The target was a flagellar protein from Terribacillus.

Target sequence: MLELANCVRCGSVFARDYRDICPNCHREEERSFQMVHQYLRKRENRQATIQQITEVTTVPESLIIKFVREKRLQPSQFPMLSYSCRNCSNQITEGEICTDCKDQMRKDLDIARELDDKRVAAGVKEQRVYYNADRSAK

Starting minibinder sequence: SENLRMLKTIYRMFKSAAKYKKIMKSSESKELLKYIEEKLESKKFTEDEVFLIFIKMKEILNQ

The two are predicted to dock like this:
């Protein structure tokens, strides 16, 4: 069964199977992966940072980070492939957000939930007074 | 679950803050609200997605 979708990278319509990118964008990503991997497999380049790889290969940092997240480039083999947490300057090698930021966001959300619970209670009481005030106003 | 509870809290926070700042009708606010609503309805989302939504909310509110 043919299912049509728009490529998330270029917008082209294609027959989607299990990828979100079209075959042409997929081939371009695979070419970029091979360029990065061939650069890194040389011993003198094994310690390259993501920024250094981008400067030499012109492959965007975002795509190199994608390869690290997909575990195609292993930090155990290439130890300098860390990237910044989306929320702070901490260096991570997996996911999007470091554990320190996640912990802080959980705390912030717990506080916000408790405040919401208080507002709901106050709103219920204020709503009762509001109904009475409307009827007694003139 | 805890992820669902957090996402509900983010949804309420964003609606309240966006209303206060009078940006509820901006395309960015509408897109984020629609995205959150879709995730709340489907209940198919990860912890990372919850925190990425929270970050996006802060970005929109701090423009």
């Amino acid at each position: 069964m043919l299912e049509l979708a728009n490529c998330v990278r270029c917008g082209s319509v294609f027959a989607r199977d299990y990828r979100d990118i079209c075959p042409n964008c997929h081939r371009e990503e695979e070419r970029s992966f091979q360029m990065v991997h061939q650069y890194l497999r040389k011993r003198e380049n094994r310690q390259a940072t993501i920024q250094q790889i981008t400067e030499v290969t012109t492959v965007p940092e975002s795509l190199i980070i994608k390869f690290v997240r997909e575990k195609r480039l292993q930090p155990s083999q290439f130890p300098m492939l860390s990237y910044s947490c989306r929320n702070c300057s901490n260096q991570i090698t997996e996911g999007e957000i470091c554990t320190d930021c996640k912990d802080q966001m959980r705390k912030d959300l717990d506080i916000a939930r408790e405040l919401d619970d208080k507002r709901v209670a106050a709103g219920v009481k204020e709503q009762r007074v509001y109904y009475n005030a409307d009827r007694s106003a003139k | 679950s805890e992820n669902l509870r957090m996402l509900k809290t983010i949804y309420r926070m964003f609606k309240s803050a966006a209303k206060y700042k009078k940006i509820m009708k901006s395309s960015e606010s509408k897109e984020l609200l629609k995205y959150i609503e879709e995730k709340l309805e489907s209940k198919k989302f990860t912890e990372d997605e919850v925190f990425l939504i929270f970050i996006k909310m802060k970005e929109i509110l701090n423009q």

All structures and effects described here were predicted computationally, and none was measured in an experiment.

The first variant carried K58Y, in helix 3 of the binder, and was predicted to be harmless relative to the starting design, which served as the reference. The lysine had hydrogen-bonded to target N87, whereas the tyrosine lay against target Y131. The exchange appeared even and was not kept.

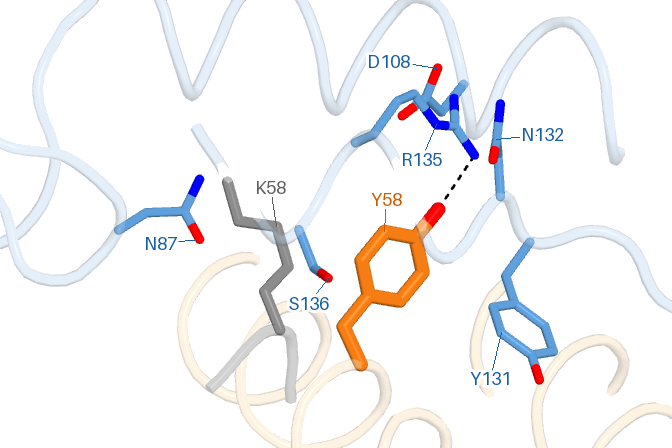
K58Y near target N87 and Y131, with the old side chain in gray, the new one in orange and target residues in blue. Throughout, dashed lines are the polar contacts of just the one model drawn; only those that persist from model to model count as bonds in the text.

With I10H in helix 1 and F51Y in helix 3, predicted affinity fell sharply. The histidine still touched target L109. The tyrosine stayed against target K102 and M105 and hydrogen-bonded to R106, but lacked the phenylalanine's contact with I97. Both substitutions brought polar groups onto largely nonpolar surfaces, a plausible cost that could not be assigned to either alone.

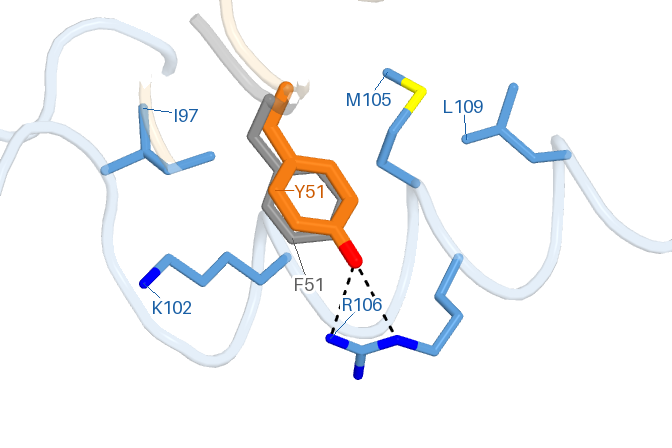
F51Y among target I97, K102, M105 and R106.

Combining M6W (helix 1) with D48W (helix 3) was predicted to be very harmful. Binder W6 reached beyond target L109 to M105 and R106, while binder W48 traded a salt bridge with target K102 for contacts with R86, E96 and I97. The binder shifted, and its R12 lost a salt bridge to target D116. The added bulk apparently did not make up for the lost pairings.

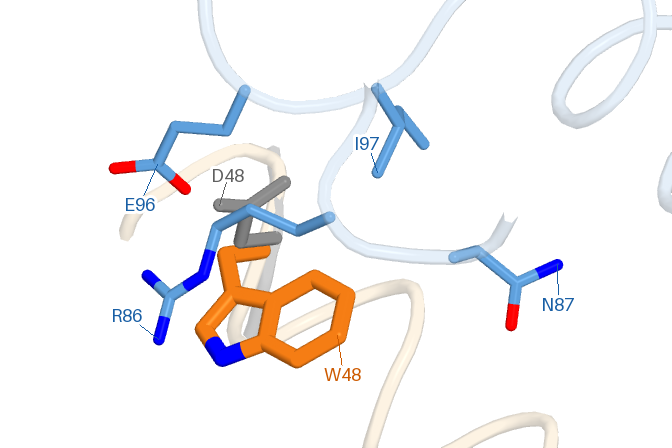
D48W near target R86, E96 and I97, with the old binder superimposed on the new pose.

Computed binding went down with L52F, in helix 3. The leucine had rested on target E96 and I97, and the phenylalanine kept both and added R86. Binder K58 lost its hydrogen bond to target N87, but that loss had been tolerated in K58Y, so the contacts did not readily explain the decline.

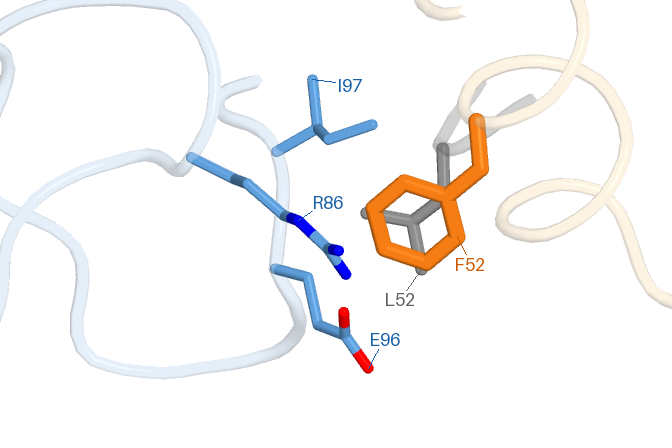
L52F beside target R86, E96 and I97.

The helix 1 pair M6F and M13D left predicted affinity about level. Binder F6 retained target L109 and added R106, while position 13 exchanged target A112 for V129 and a hydrogen bond to Y131. Binder F54 also gained target D108 and Y131. These new contacts brought no net benefit, and the starting design remained the reference.

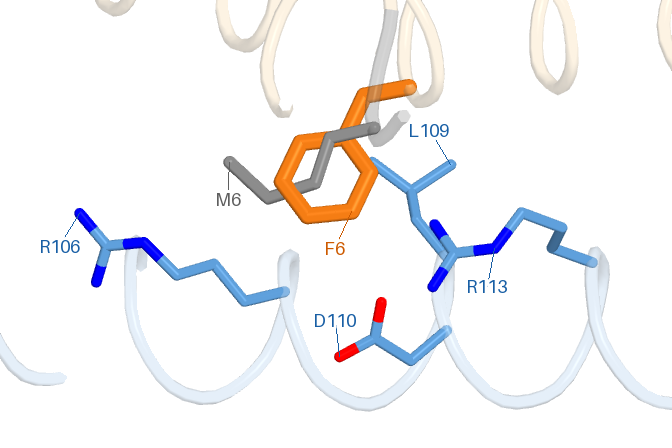
M6F near target R106, L109, D110 and R113.

D48Y on its own was predicted to diminish binding greatly. The aspartate had formed a salt bridge with target K102, which a neutral tyrosine could not supply. The variant could not be placed reliably on the target, so its contacts were unknown, but the result suggested that this site needed the negative charge, had little room for a ring, or both.

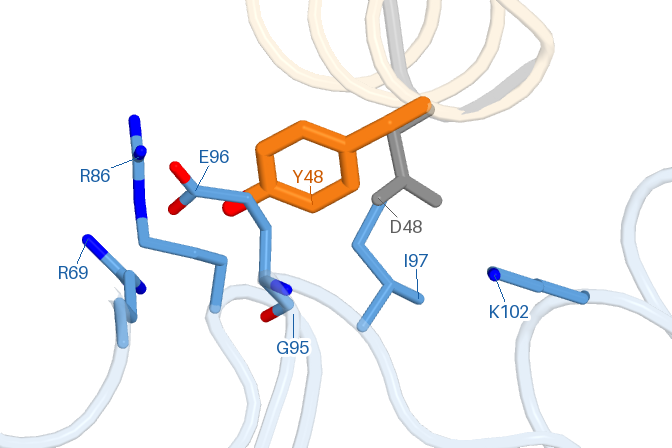
D48Y near target G95, E96, I97 and K102, with the variant superimposed on the earlier pose.

When M13L was paired with I55Y in helix 3, computed binding dropped steeply. The leucine preserved the methionine's contact with target A112. Binder I55 had fitted against target N87, I97 and M105, but the tyrosine reached only N87. Loss of that hydrophobic packing was a likely cause, although the substitutions were not examined separately.

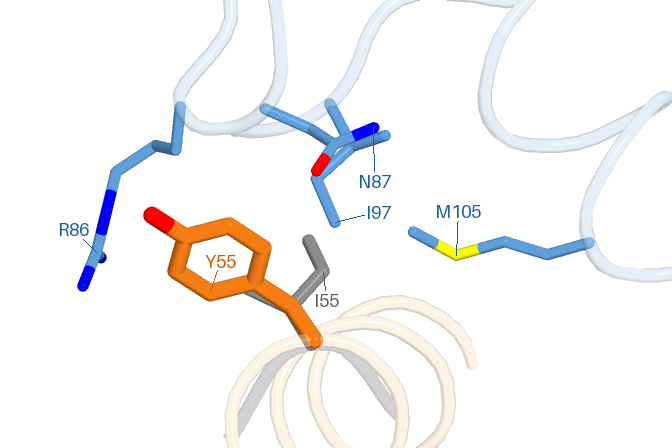
I55Y among target R86, N87, I97 and M105.

L52D was predicted to be harmful. The aspartate formed a salt bridge with target R86, but gave up the leucine's packing against target E96 and I97 and put a negative charge beside E96. Repulsion and lost packing probably outweighed the new ion pair.

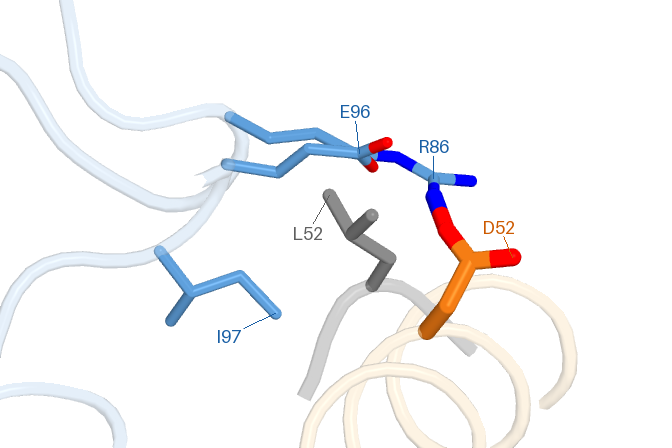
L52D beside target R86, E96 and I97.

With S16R, in helix 1, predicted affinity rose. The serine had made no lasting contact, whereas the much longer arginine formed a salt bridge with target D116 and lay against target R119. Reaching D116, already the partner of binder R12, seemed to outweigh both the like charge of R119 and the loss of the hydrogen bond from binder K58 to target N87. This variant became the reference.

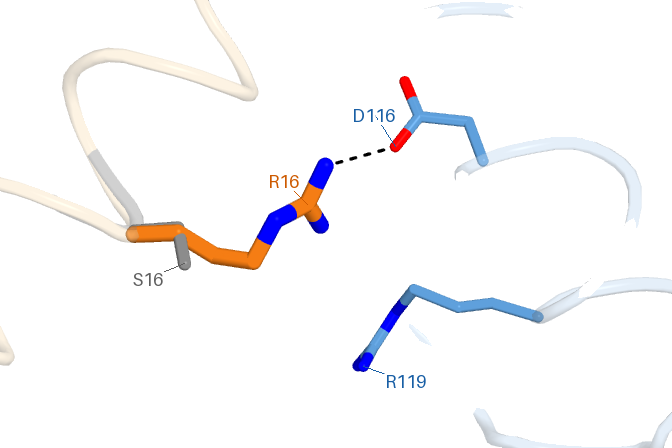
S16R near target D116 and R119, with the old binder superimposed on the new pose.

Adding Y11W and K58Q to the new reference made little difference to computed binding. Position 11, in helix 1, did not engage the target consistently with either ring. Binder K58 now only grazed target N87, and the glutamine instead met target Y131, as did binder L61. Neither substitution was retained.

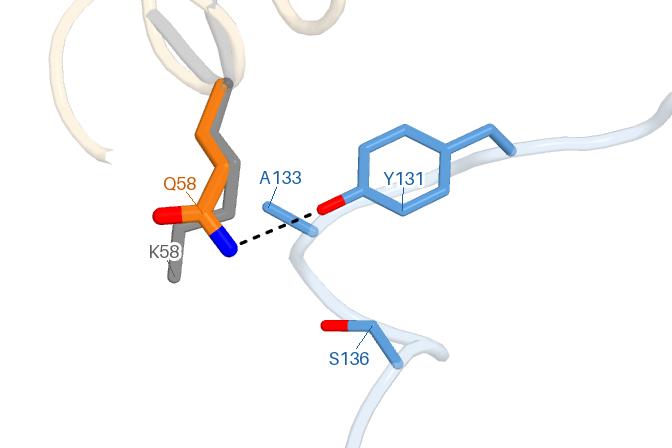
K58Q near target Y131, A133 and S136, with the old binder superimposed on the new pose.

R16G together with E47V was predicted to diminish binding. Glycine removed the arginine's salt bridge to target D116. In helix 3, binder E47 had paired with target K102 and R106, whereas the valine merely brushed R106, and the binder moved on the target. Lost charge pairing offered one explanation, and glycine may also have destabilized helix 1.

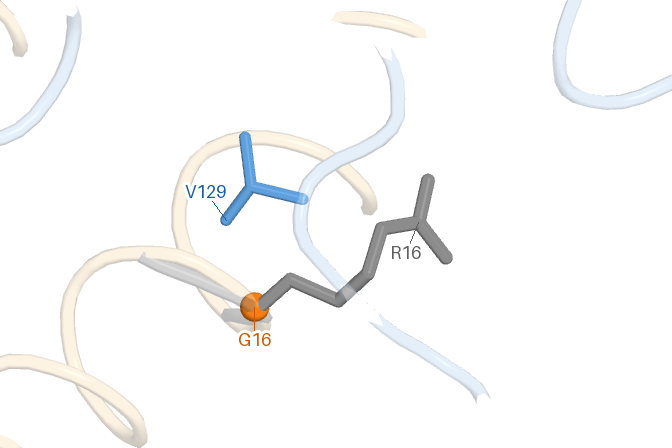
R16G and target V129, with the old binder superimposed on the new pose.

Predicted affinity fell with L52Y. In this reference the leucine touched target R86, E96 and I97, but the tyrosine kept only R86, and binder E47 lost its salt bridge to target K102. Alongside L52F and L52D, this suggested that a medium-sized aliphatic side chain suited the site better than a ring or an acid.

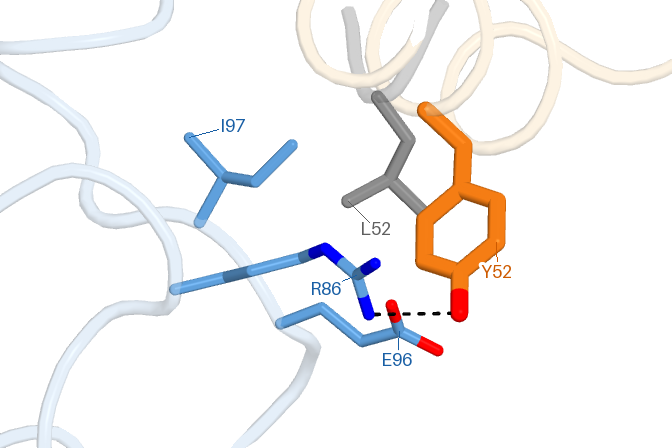
L52Y beside target R86, E96 and I97.

The helix 3 substitutions F51K and F54I were predicted to be severely harmful. Binder F51 had lain against target K102, M105 and R106, and binder F54 against target M105, D108 and L109. No dependable binding arrangement emerged for the variant. Placing a lysine between basic target residues could have been responsible, as could shrinking the hydrophobic side chain at position 54.

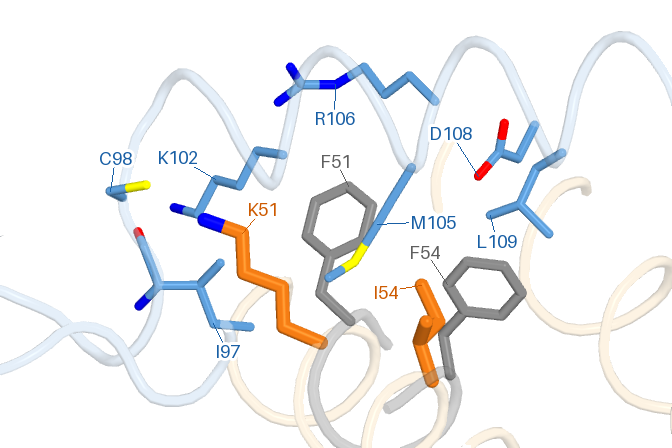
F51K and F54I near target K102, M105, R106 and L109, with the variant superimposed on the earlier pose.

Y11F with F51L was predicted to be harmless. Binder position 11 still made no stable contact, and the leucine held target K102 and M105 while releasing R106. The binder repositioned, with its R5 meeting target R113 and its E47 losing the bridge to target K102. An aromatic ring therefore seemed dispensable at position 51, but the reference was unchanged.

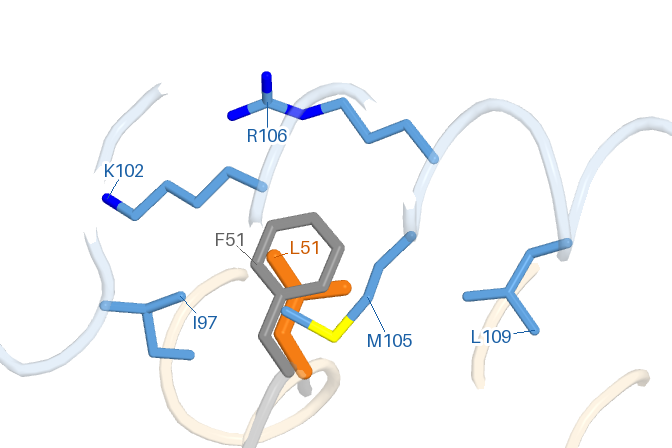
F51L among target I97, K102, M105 and R106.

For F51I combined with I55A, computed binding went down drastically. The variant's placement was too uncertain for contacts to be assigned. Alanine was probably too short to replace binder I55 against target I97 and M105, and a β-branched isoleucine may have fitted poorly where binder F51 had met target K102, M105 and R106. Their separate effects were unresolved.

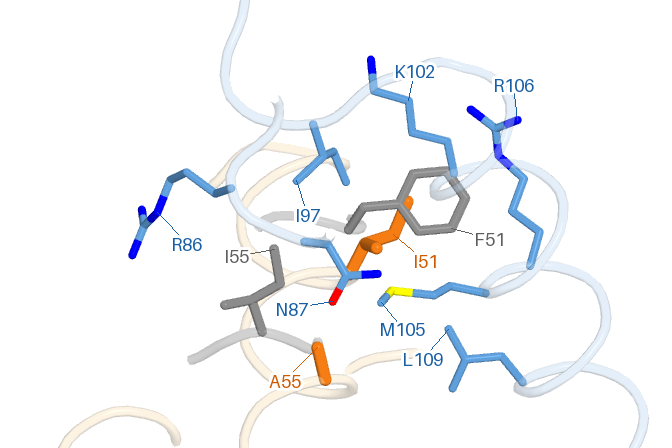
F51I and I55A near target N87, I97, K102 and M105.

A variant bearing D48R and K58L had lower predicted affinity. Binder R48 formed a salt bridge with target E96, replacing the aspartate's bridge to target K102 and hydrogen bond to the E96 backbone. Binder L58 made no persistent contact. Elsewhere, binder E59 paired with target R86, but binder E47 and L52 lost target K102 and I97, respectively. Leaving K102 without its acidic partners plausibly contributed.

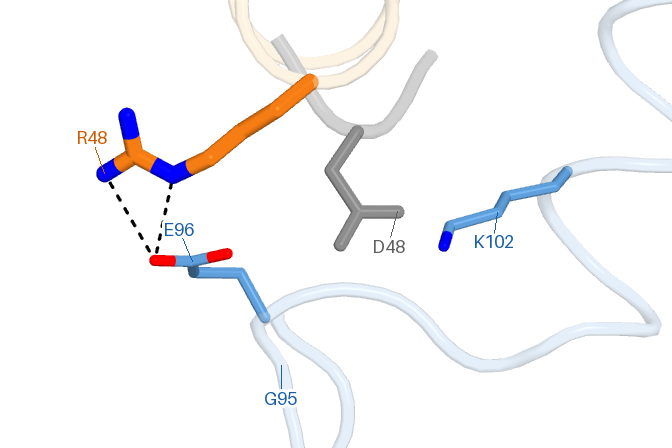
D48R near target G95, E96 and K102.

D48E with F51L was predicted to boost binding. The glutamate preserved the salt bridge to target K102 and the hydrogen bond to the E96 backbone, and also reached G95 and I97, despite the nearby negative charge of E96. The leucine again sat against target K102 and M105, and binder E47 again lost K102. Binder R5, M13 and I55 gained target R113, Y131 and R86, respectively. Because F51L had been neutral alongside Y11F, the longer acid may have supplied the gain, though it was never tried alone and might have depended on the leucine. Both substitutions were kept.

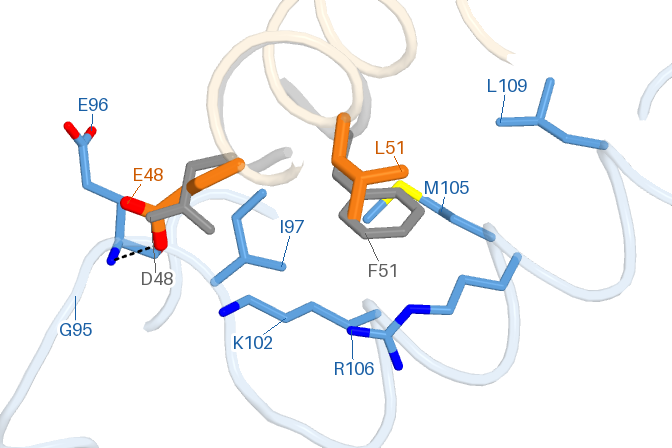
D48E and F51L near target G95, E96, I97, K102 and M105.

The best design overall thus carried S16R, D48E and F51L. Its predicted affinity exceeded that of the starting design, and its interface was modelled with confidence.

Final sequence: SENLRMLKTIYRMFKRAAKYKKIMKSSESKELLKYIEEKLESKKFTEEEVLLIFIKMKEILNQ

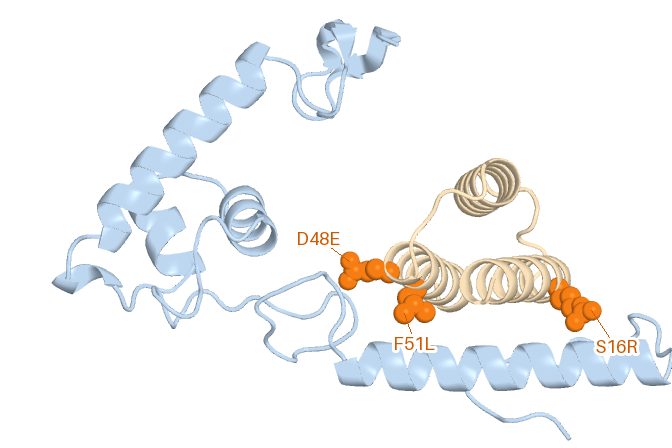
The whole final complex, with the target in pale blue, the binder in pale orange and side chains that differ from the start as orange spheres.

Overall, the predictions favored a hydrophobic binder face over target I97, M105, L109 and A112, bordered by complementary charges. Binder M6, I10 and M13 in helix 1 and L51, L52, F54 and I55 in helix 3 formed that face. Position 51 accepted leucine or phenylalanine, position 52 did best with leucine, and the better designs all retained I10, F54 and I55, although these were changed only in paired substitutions. At the borders, the preferred binder had arginines at 12 and 16 for target D116, glutamate at 47 for target R106, and an acid at 48 for target K102 and the E96 backbone. Binder positions 11 and 58 tolerated change, as did 6 and 13 in one combination.

The predictions argued against aromatic or basic residues at binder position 48 and against rings or an acid at 52. Less directly, they disfavored polar or β-branched residues at 51 and much larger or smaller side chains at 55. Extra contacts from bulkier residues did not in themselves raise computed binding, which improved in variants where a longer charged side chain reached an opposite charge and the hydrophobic face was preserved.